# Notes on a minibinder at the acidic loop of a multicopper oxidase domain

An aspartate, exposed in a loop beside a glutamate, gives this site its character: it offers negative charge to any binder that comes near. The target is a multicopper oxidase domain-containing protein from Solirubrobacterales, and the sequence shown may be one domain of it.

Target sequence: MFAVDSAPAPAPATSVGIGEREFSIAVYRPRVRPGRLKLNVRNLGEDVHDLVVRRAGKRVGGLTTVVKPGATATLRLTLRQTGRYQLICTVADHEARGMQATLVVSRRRTSNGT

The aspartate is D47 and the glutamate is E46. Around them lie F23, V48, K68, P69, H94 and R97, a mix of greasy, aromatic and basic surface. The binder is a small helical protein of 83 residues.

Starting binder: GIVYSNREARRARRRLQRIIRENIKGGFSPEARRRARAELRIMLENRRSRGYSDEQIIQLLLAEYDSPKVREFVLSILEELVQ

Here is the predicted structure of the unmutated complex.
């Protein structure tokens, strides 16, 4: 094992596009491998929205401010446990109105399009 | 009450942004306040037609503004409109 002279660059995060509008959340890459994620959120609607990530009912990440109509935001998080993660908007009653989606974190043995 | 389309509310939002931008440095004159009230009424009625309570609407609309001066201005108008 060798000491490095400087910290190595972190492994690149996997990017996932997220579109939000009243009252839905679209996840443009719905399945990813465990690791660092970059969720790119675009508010395509008329109201403010946010994004929170939950697993088994517990928050594991989320934006700290709302995304204004027409704006974008990036949520960076690391998800190492496989399984289903829920994405929600916590603004007003938006979750109850349908602003929920699923992101699946899973491993693959080898790739041939799976 | 009057129902405004999402397009009308979006146009009102843009006009409000312009009013705020033009007046924030010099203060909000009674004319600026009157113009802003007309736009906020459109935005408020549009959200009412989508089933939001007035309390929800105030919070939704305030969340669009970061400046304390602007938030106070907008809040004071919305409070008058919902009374």

In the starting model, the binder's R47 and R50 form salt bridges with target D47, while its Y52 hydrogen-bonds to D47 and H94. Structures and effects alike are computed, each effect resting on how a prediction model rates the interface; nothing here is measured.

## Helices 1 and 3 against D47 and P69

Trial 1. Against the target, R13N + R47S + L60M is predicted to make for a much worse binder. In the template, R13 on helix 1 packs against target P69, R47 on helix 2 holds D47 and the backbone of E46, and L60 on helix 3 rests on D47. The variant has no reliable modelled placement, so its new contacts cannot be read. Two positive charges disappear beside an acidic loop, which may contribute, but the three edits are not separated. The template stays as it was.

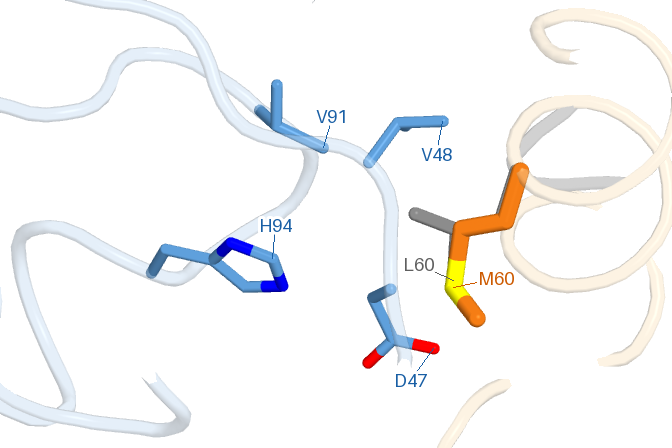
L60M laid onto the earlier design's pose, near target D47, V48, V91 and H94, with the old side chain gray, the new one orange and the target's residues blue. The close-ups each come from a single predicted structure, whose polar contacts are dashed; the description keeps to bonds found in a majority of the models.

Trial 2. Entry for the R13I + Y52W + L60G variant. Verdict: a badly impaired binder, by prediction. Y52, in the loop after helix 2, packs on target F23, D47 and H94 and hydrogen-bonds to the last two. Tryptophan keeps an aromatic ring but lacks tyrosine's hydroxyl, a plausible cost here. R13I also removes a charge and L60G a greasy side chain, so the blame cannot be divided. The model again gives no dependable pose, and the template is kept.

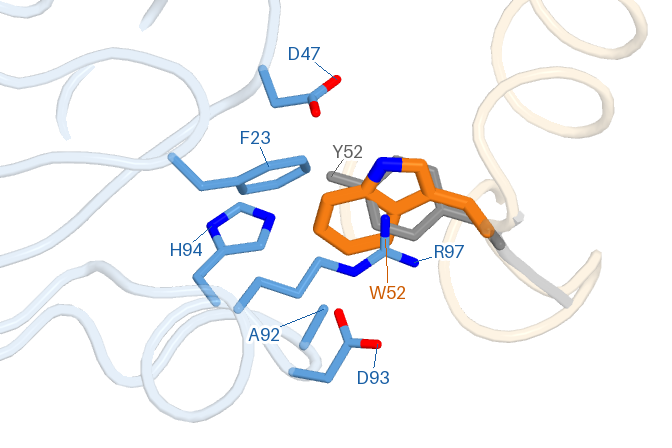
Y52W laid onto the earlier design's pose, near target F23, D47, A92, D93, H94 and R97.

Trial 3. Bottom line on L60R: much poorer binding, as predicted. This edit stands alone. The template's L60 packs on target D47; with arginine there, the model loses its confident placement of the binder. A positive charge near D47 might look attractive, yet the prediction goes firmly the other way. Perhaps a long, charged side chain fits badly where a compact greasy one sat, though without a trustworthy pose that remains a guess. L60 stays.

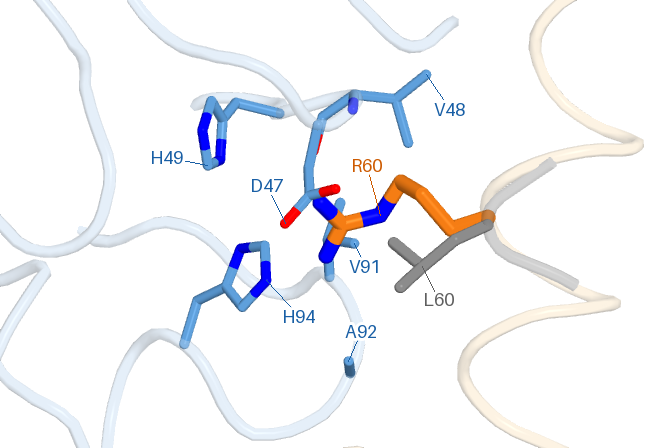
L60R laid onto the earlier design's pose, near target D47, V48, H49, V91, A92 and H94.

## Helix 2 away from the surface, and L60 again

Trial 4. The A38P form of the binder is predicted to grip the target more tightly. Position 38 lies on helix 2 and touches no target residue before or after the edit. Elsewhere, the binder's R13 gains a hydrogen bond to the backbone of E46, while Y52 no longer packs on H94. These shifts do not clearly explain the gain, and any effect of proline on the binder's own fold is unseen here. A38P is carried forward into the template.

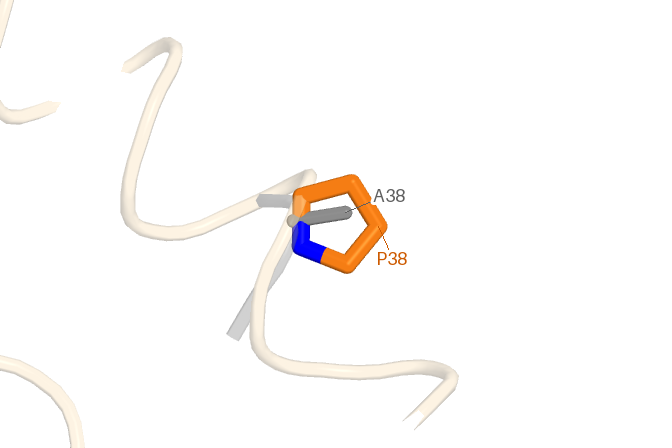
A38P on helix 2, with no target residue close enough to be drawn.

Trial 5. L60M on the target: a probable wash, according to the model. Methionine keeps the packing on D47 and adds V48 and V91. Y52 regains its packing on H94 and Q56 reaches A92, but R13 loses its hydrogen bond to the backbone of E46. Leucine and methionine are both greasy and similar in size, which probably explains the tolerance. The edit is not adopted, so L60 remains.

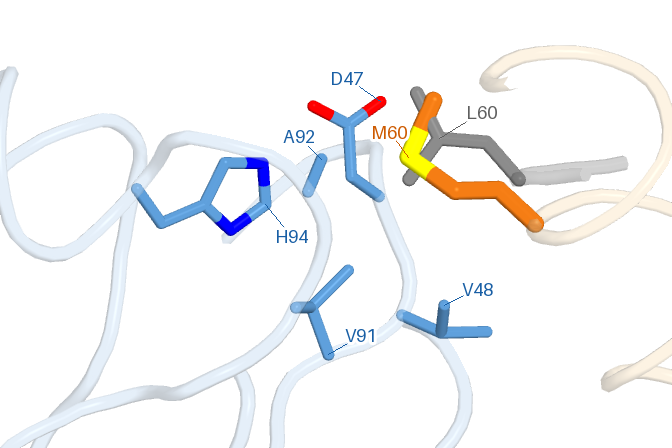
L60M near target D47, V48, V91, A92 and H94.

## Basic residues facing E46 and D47

Trial 6. Predicted affinity for the R47H variant goes down sharply. The template's R47 has a salt bridge with target D47 and a hydrogen bond to the backbone of E46. Histidine keeps only a hydrogen bond to D47. Its weaker hold on positive charge at neutral pH is a likely reason. Nearby, L60 stops packing on D47 and the binder's D66 loses its salt bridge with K68, while the backbone of G51 picks up a hydrogen bond to R97. R47 is retained.

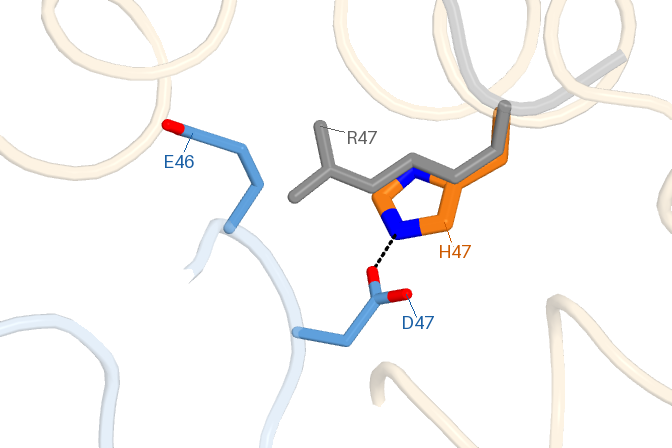
R47H near target E46 and D47.

Trial 7. Against the target, R13Q is predicted to make for a much worse binder. R13 in the template packs on P69 and hydrogen-bonds to the backbone of E46. Glutamine is polar but shorter and uncharged, and the model finds no convincing pose with it. Loss of the positive charge near E46 is a reasonable suspect, and would suit the two earlier sets that also replaced R13. The arginine stays in the template.

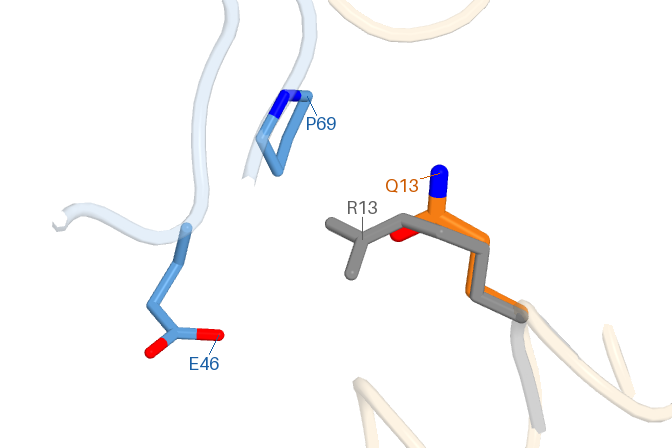
R13Q laid onto the earlier design's pose, near target E46 and P69.

Trial 8. Entry for the R34E + N46Y + R47K variant. Verdict: an improved binder, by prediction. All three positions are on helix 2. E34, like R34, has no steady contact with the target. Y46 now packs on E46, where N46 touched nothing. K47 preserves both the salt bridge with D47 and the hydrogen bond to the backbone of E46, as expected if positive charge is what matters there. R13 gains a salt bridge with E46, while N6 stops packing on E46 and R50 gives up its salt bridge with D47. No single edit can claim the gain; all three join the template.

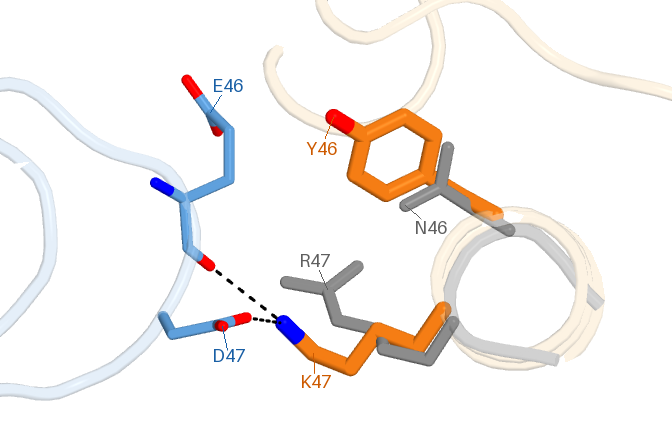
R47K and N46Y near target E46 and D47.

## Across the loop to K68 and P69

Trial 9. Bottom line on R10Q + K47I + E64K: much poorer binding, in the model's estimate. Before the change, R10 on helix 1 has a salt bridge with E46, K47 holds E46 and D47, and E64 on helix 3 packs on P69 while its backbone hydrogen-bonds to K68. Afterwards the pose is too uncertain to read. The set strips positive charge from the acidic side and places a lysine near target K68, so charge mismatch is a fair inference for the group, not for any one member. None of the three is kept.

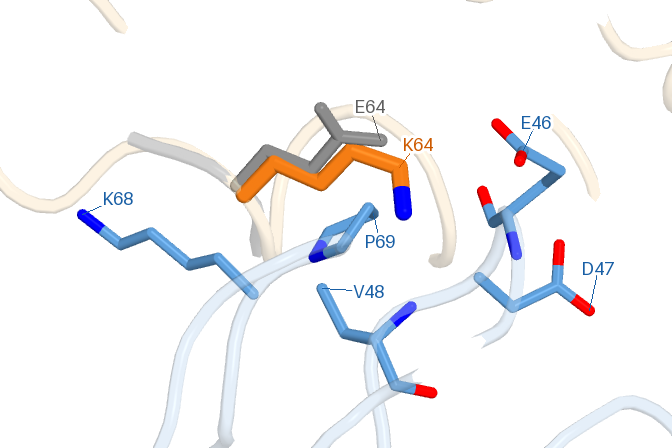
E64K laid onto the earlier design's pose, near target E46, D47, V48, K68 and P69.

Trial 10. The I24E + L75T + L81I form of the binder is predicted to grip the target about as tightly. I24 sits on helix 1, L75 and L81 on helix 4, and none has a steady target contact in either version. The interface shows no other change, which fits the flat result. It says little about whether the edits suit the binder's own fold. The template is unchanged.

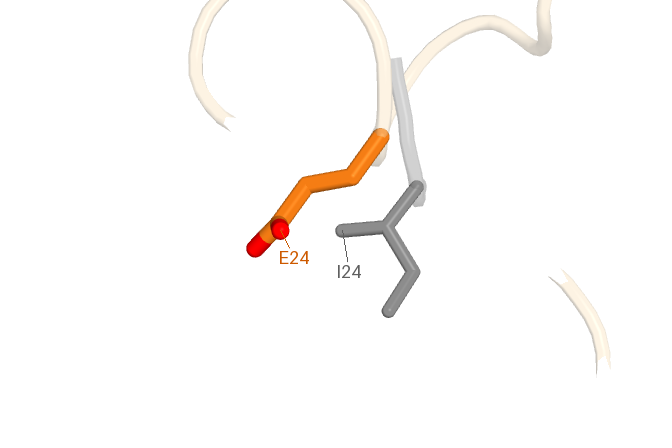
I24E on helix 1, with no target residue close enough to be drawn.

Trial 11. E64P on the target: a probable impairment, and a large one in the prediction. Proline packs on V48 and K68 instead of P69, and the backbone hydrogen bond to K68 persists. R50 even gains a hydrogen bond to the backbone of E22. Against that, R13 loses its hydrogen bond to the backbone of E46, and D66 its salt bridge with K68. Losing the glutamate's negative charge near K68 may also matter. E64 remains.

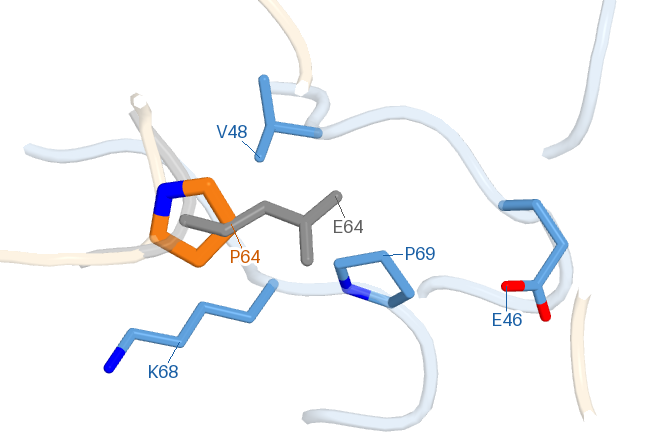
E64P near target E46, V48, K68 and P69.

## The E46 backbone and its neighbours

Trial 12. Predicted affinity for the M43R variant goes up. M43, on helix 2, makes no steady target contact; R43 hydrogen-bonds to the backbone of E46. R13 moves its own backbone-directed hydrogen bond from E46 to P69, and R50 gains one to the backbone of E22, while Y52 stops packing on R97. A long, positively charged side chain plausibly suits this acidic stretch better than methionine. R43 enters the template.

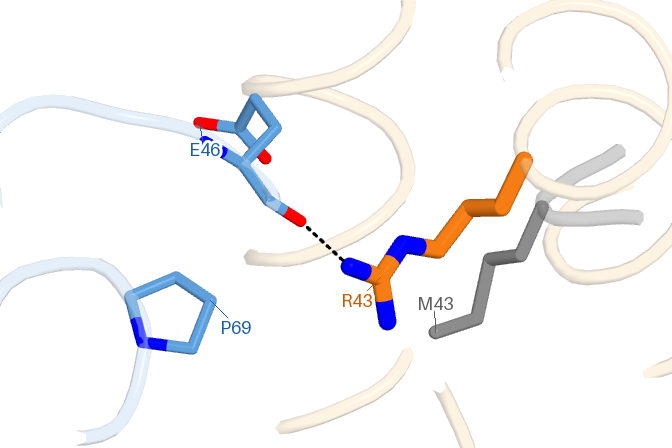
M43R near target E46 and P69.

Trial 13. Against the target, R10G is predicted to make for an essentially unchanged binder. R10 packs on E46 in the template, and glycine, with no side chain to offer, leaves only a trace of that contact. R13 also loses its hydrogen bond to the backbone of P69. Other basic residues still reach E46, which may be why the loss is tolerated. R10 is kept all the same.

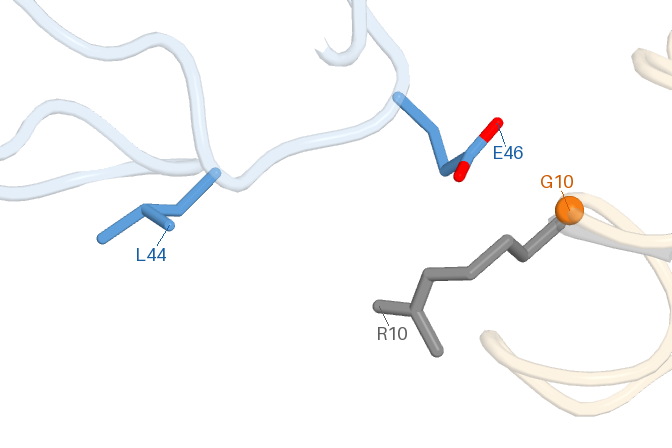
R10G near target L44 and E46.

Trial 14. Entry for the R43P + R50H + L60V variant. Verdict: a severely impaired binder, by prediction. R43 contacts the backbone of E46, R50 the backbone of E22 and, through its own backbone, R97; L60 packs on D47. With all three replaced, no pose can be trusted. Two arginine side chains go at once, a likely burden on a site rich in acid, but the share due to each edit is unknown. The template holds.

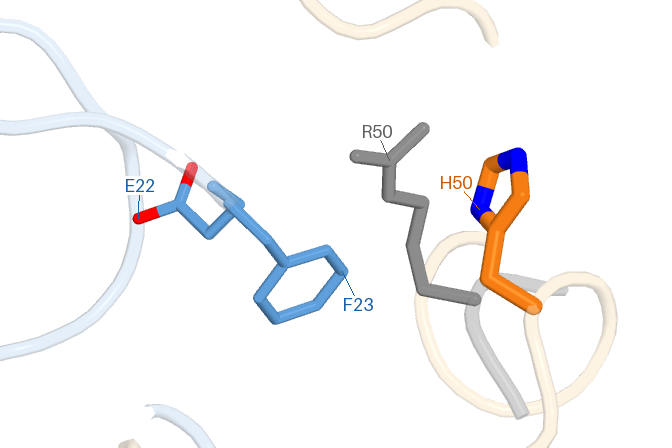
R50H laid onto the earlier design's pose, near target E22 and F23.

## L60 and R43 under further substitution

Trial 15. Bottom line on L60F: much poorer binding, as modelled. Phenylalanine leaves D47 and packs on V91 and A92 instead. R50 loses its hydrogen bond to the backbone of E22, and Y52 its packing on F23. The ring is greasy, like leucine, but bulkier, so size is the probable difficulty. L60 stays.

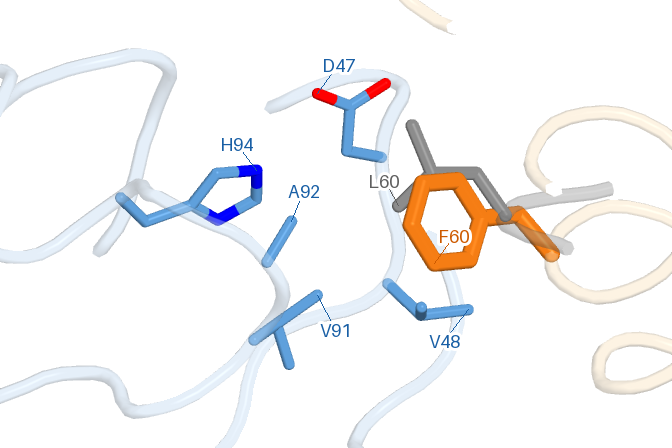
L60F near target D47, V48, V91, A92 and H94.

Trial 16. The K25E + E39Q + R43M form of the binder is predicted to grip the target less tightly. Positions 25 and 39 have no steady contact in either version. M43 loses the hydrogen bond to the backbone of E46. R13 turns back to that backbone and gives up P69, N6 packs on E46, and Y52 packs on R97. The loss of R43's charge is a sensible suspect, since M43R alone was predicted to help, but the other two edits are not excluded. None is adopted.

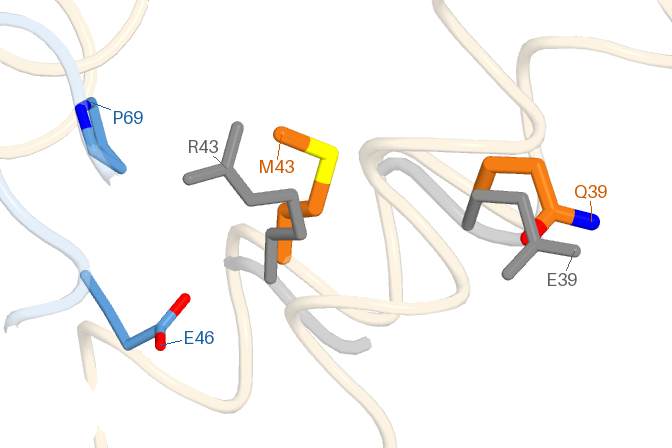
R43M and E39Q near target E46 and P69.

## The resulting design

The overall best is the template from trial 12, carrying A38P + R34E + N46Y + R47K + M43R. It is predicted to bind far better than the starting design.

Final binder: GIVYSNREARRARRRLQRIIRENIKGGFSPEARERARPELRIRLEYKRSRGYSDEQIIQLLLAEYDSPKVREFVLSILEELVQ

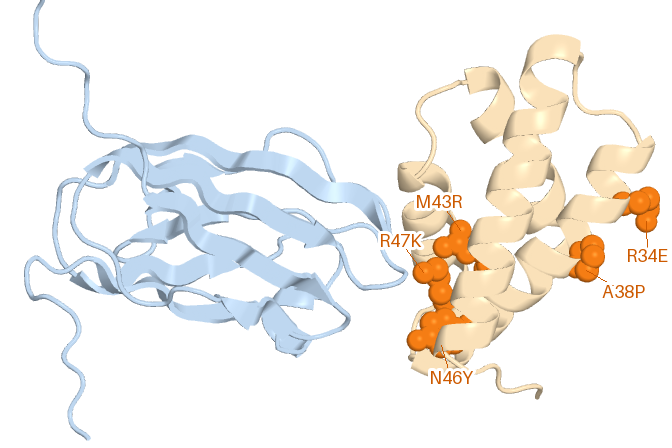
The whole final complex, target pale blue and binder pale orange, with side chains that differ from the start as orange spheres.

## What this target wants from a binder

The predictions favor positive charge facing the E46–D47 loop. Position 13 calls for arginine: glutamine alone is costly there, and asparagine and isoleucine appear only in failing sets. Position 47 accepts arginine or lysine, while histidine is poor. Position 43 favors arginine over methionine. Position 10 is more forgiving, since glycine is tolerated.

At position 60, the predictions favor a mid-sized greasy side chain, leucine or methionine; arginine and phenylalanine are best avoided. Y52 and R50 are worth keeping for their contacts, although their replacements were tried only in company. Y46 offers packing on E46, but its own contribution is unresolved. Near K68, the predictions favor keeping E64, and D66 supplies a salt bridge; proline at 64 is a poor choice, and lysine there is doubtful.

Finally, A38P suggests that positions away from the interface can matter too, even when the contacts do not show why.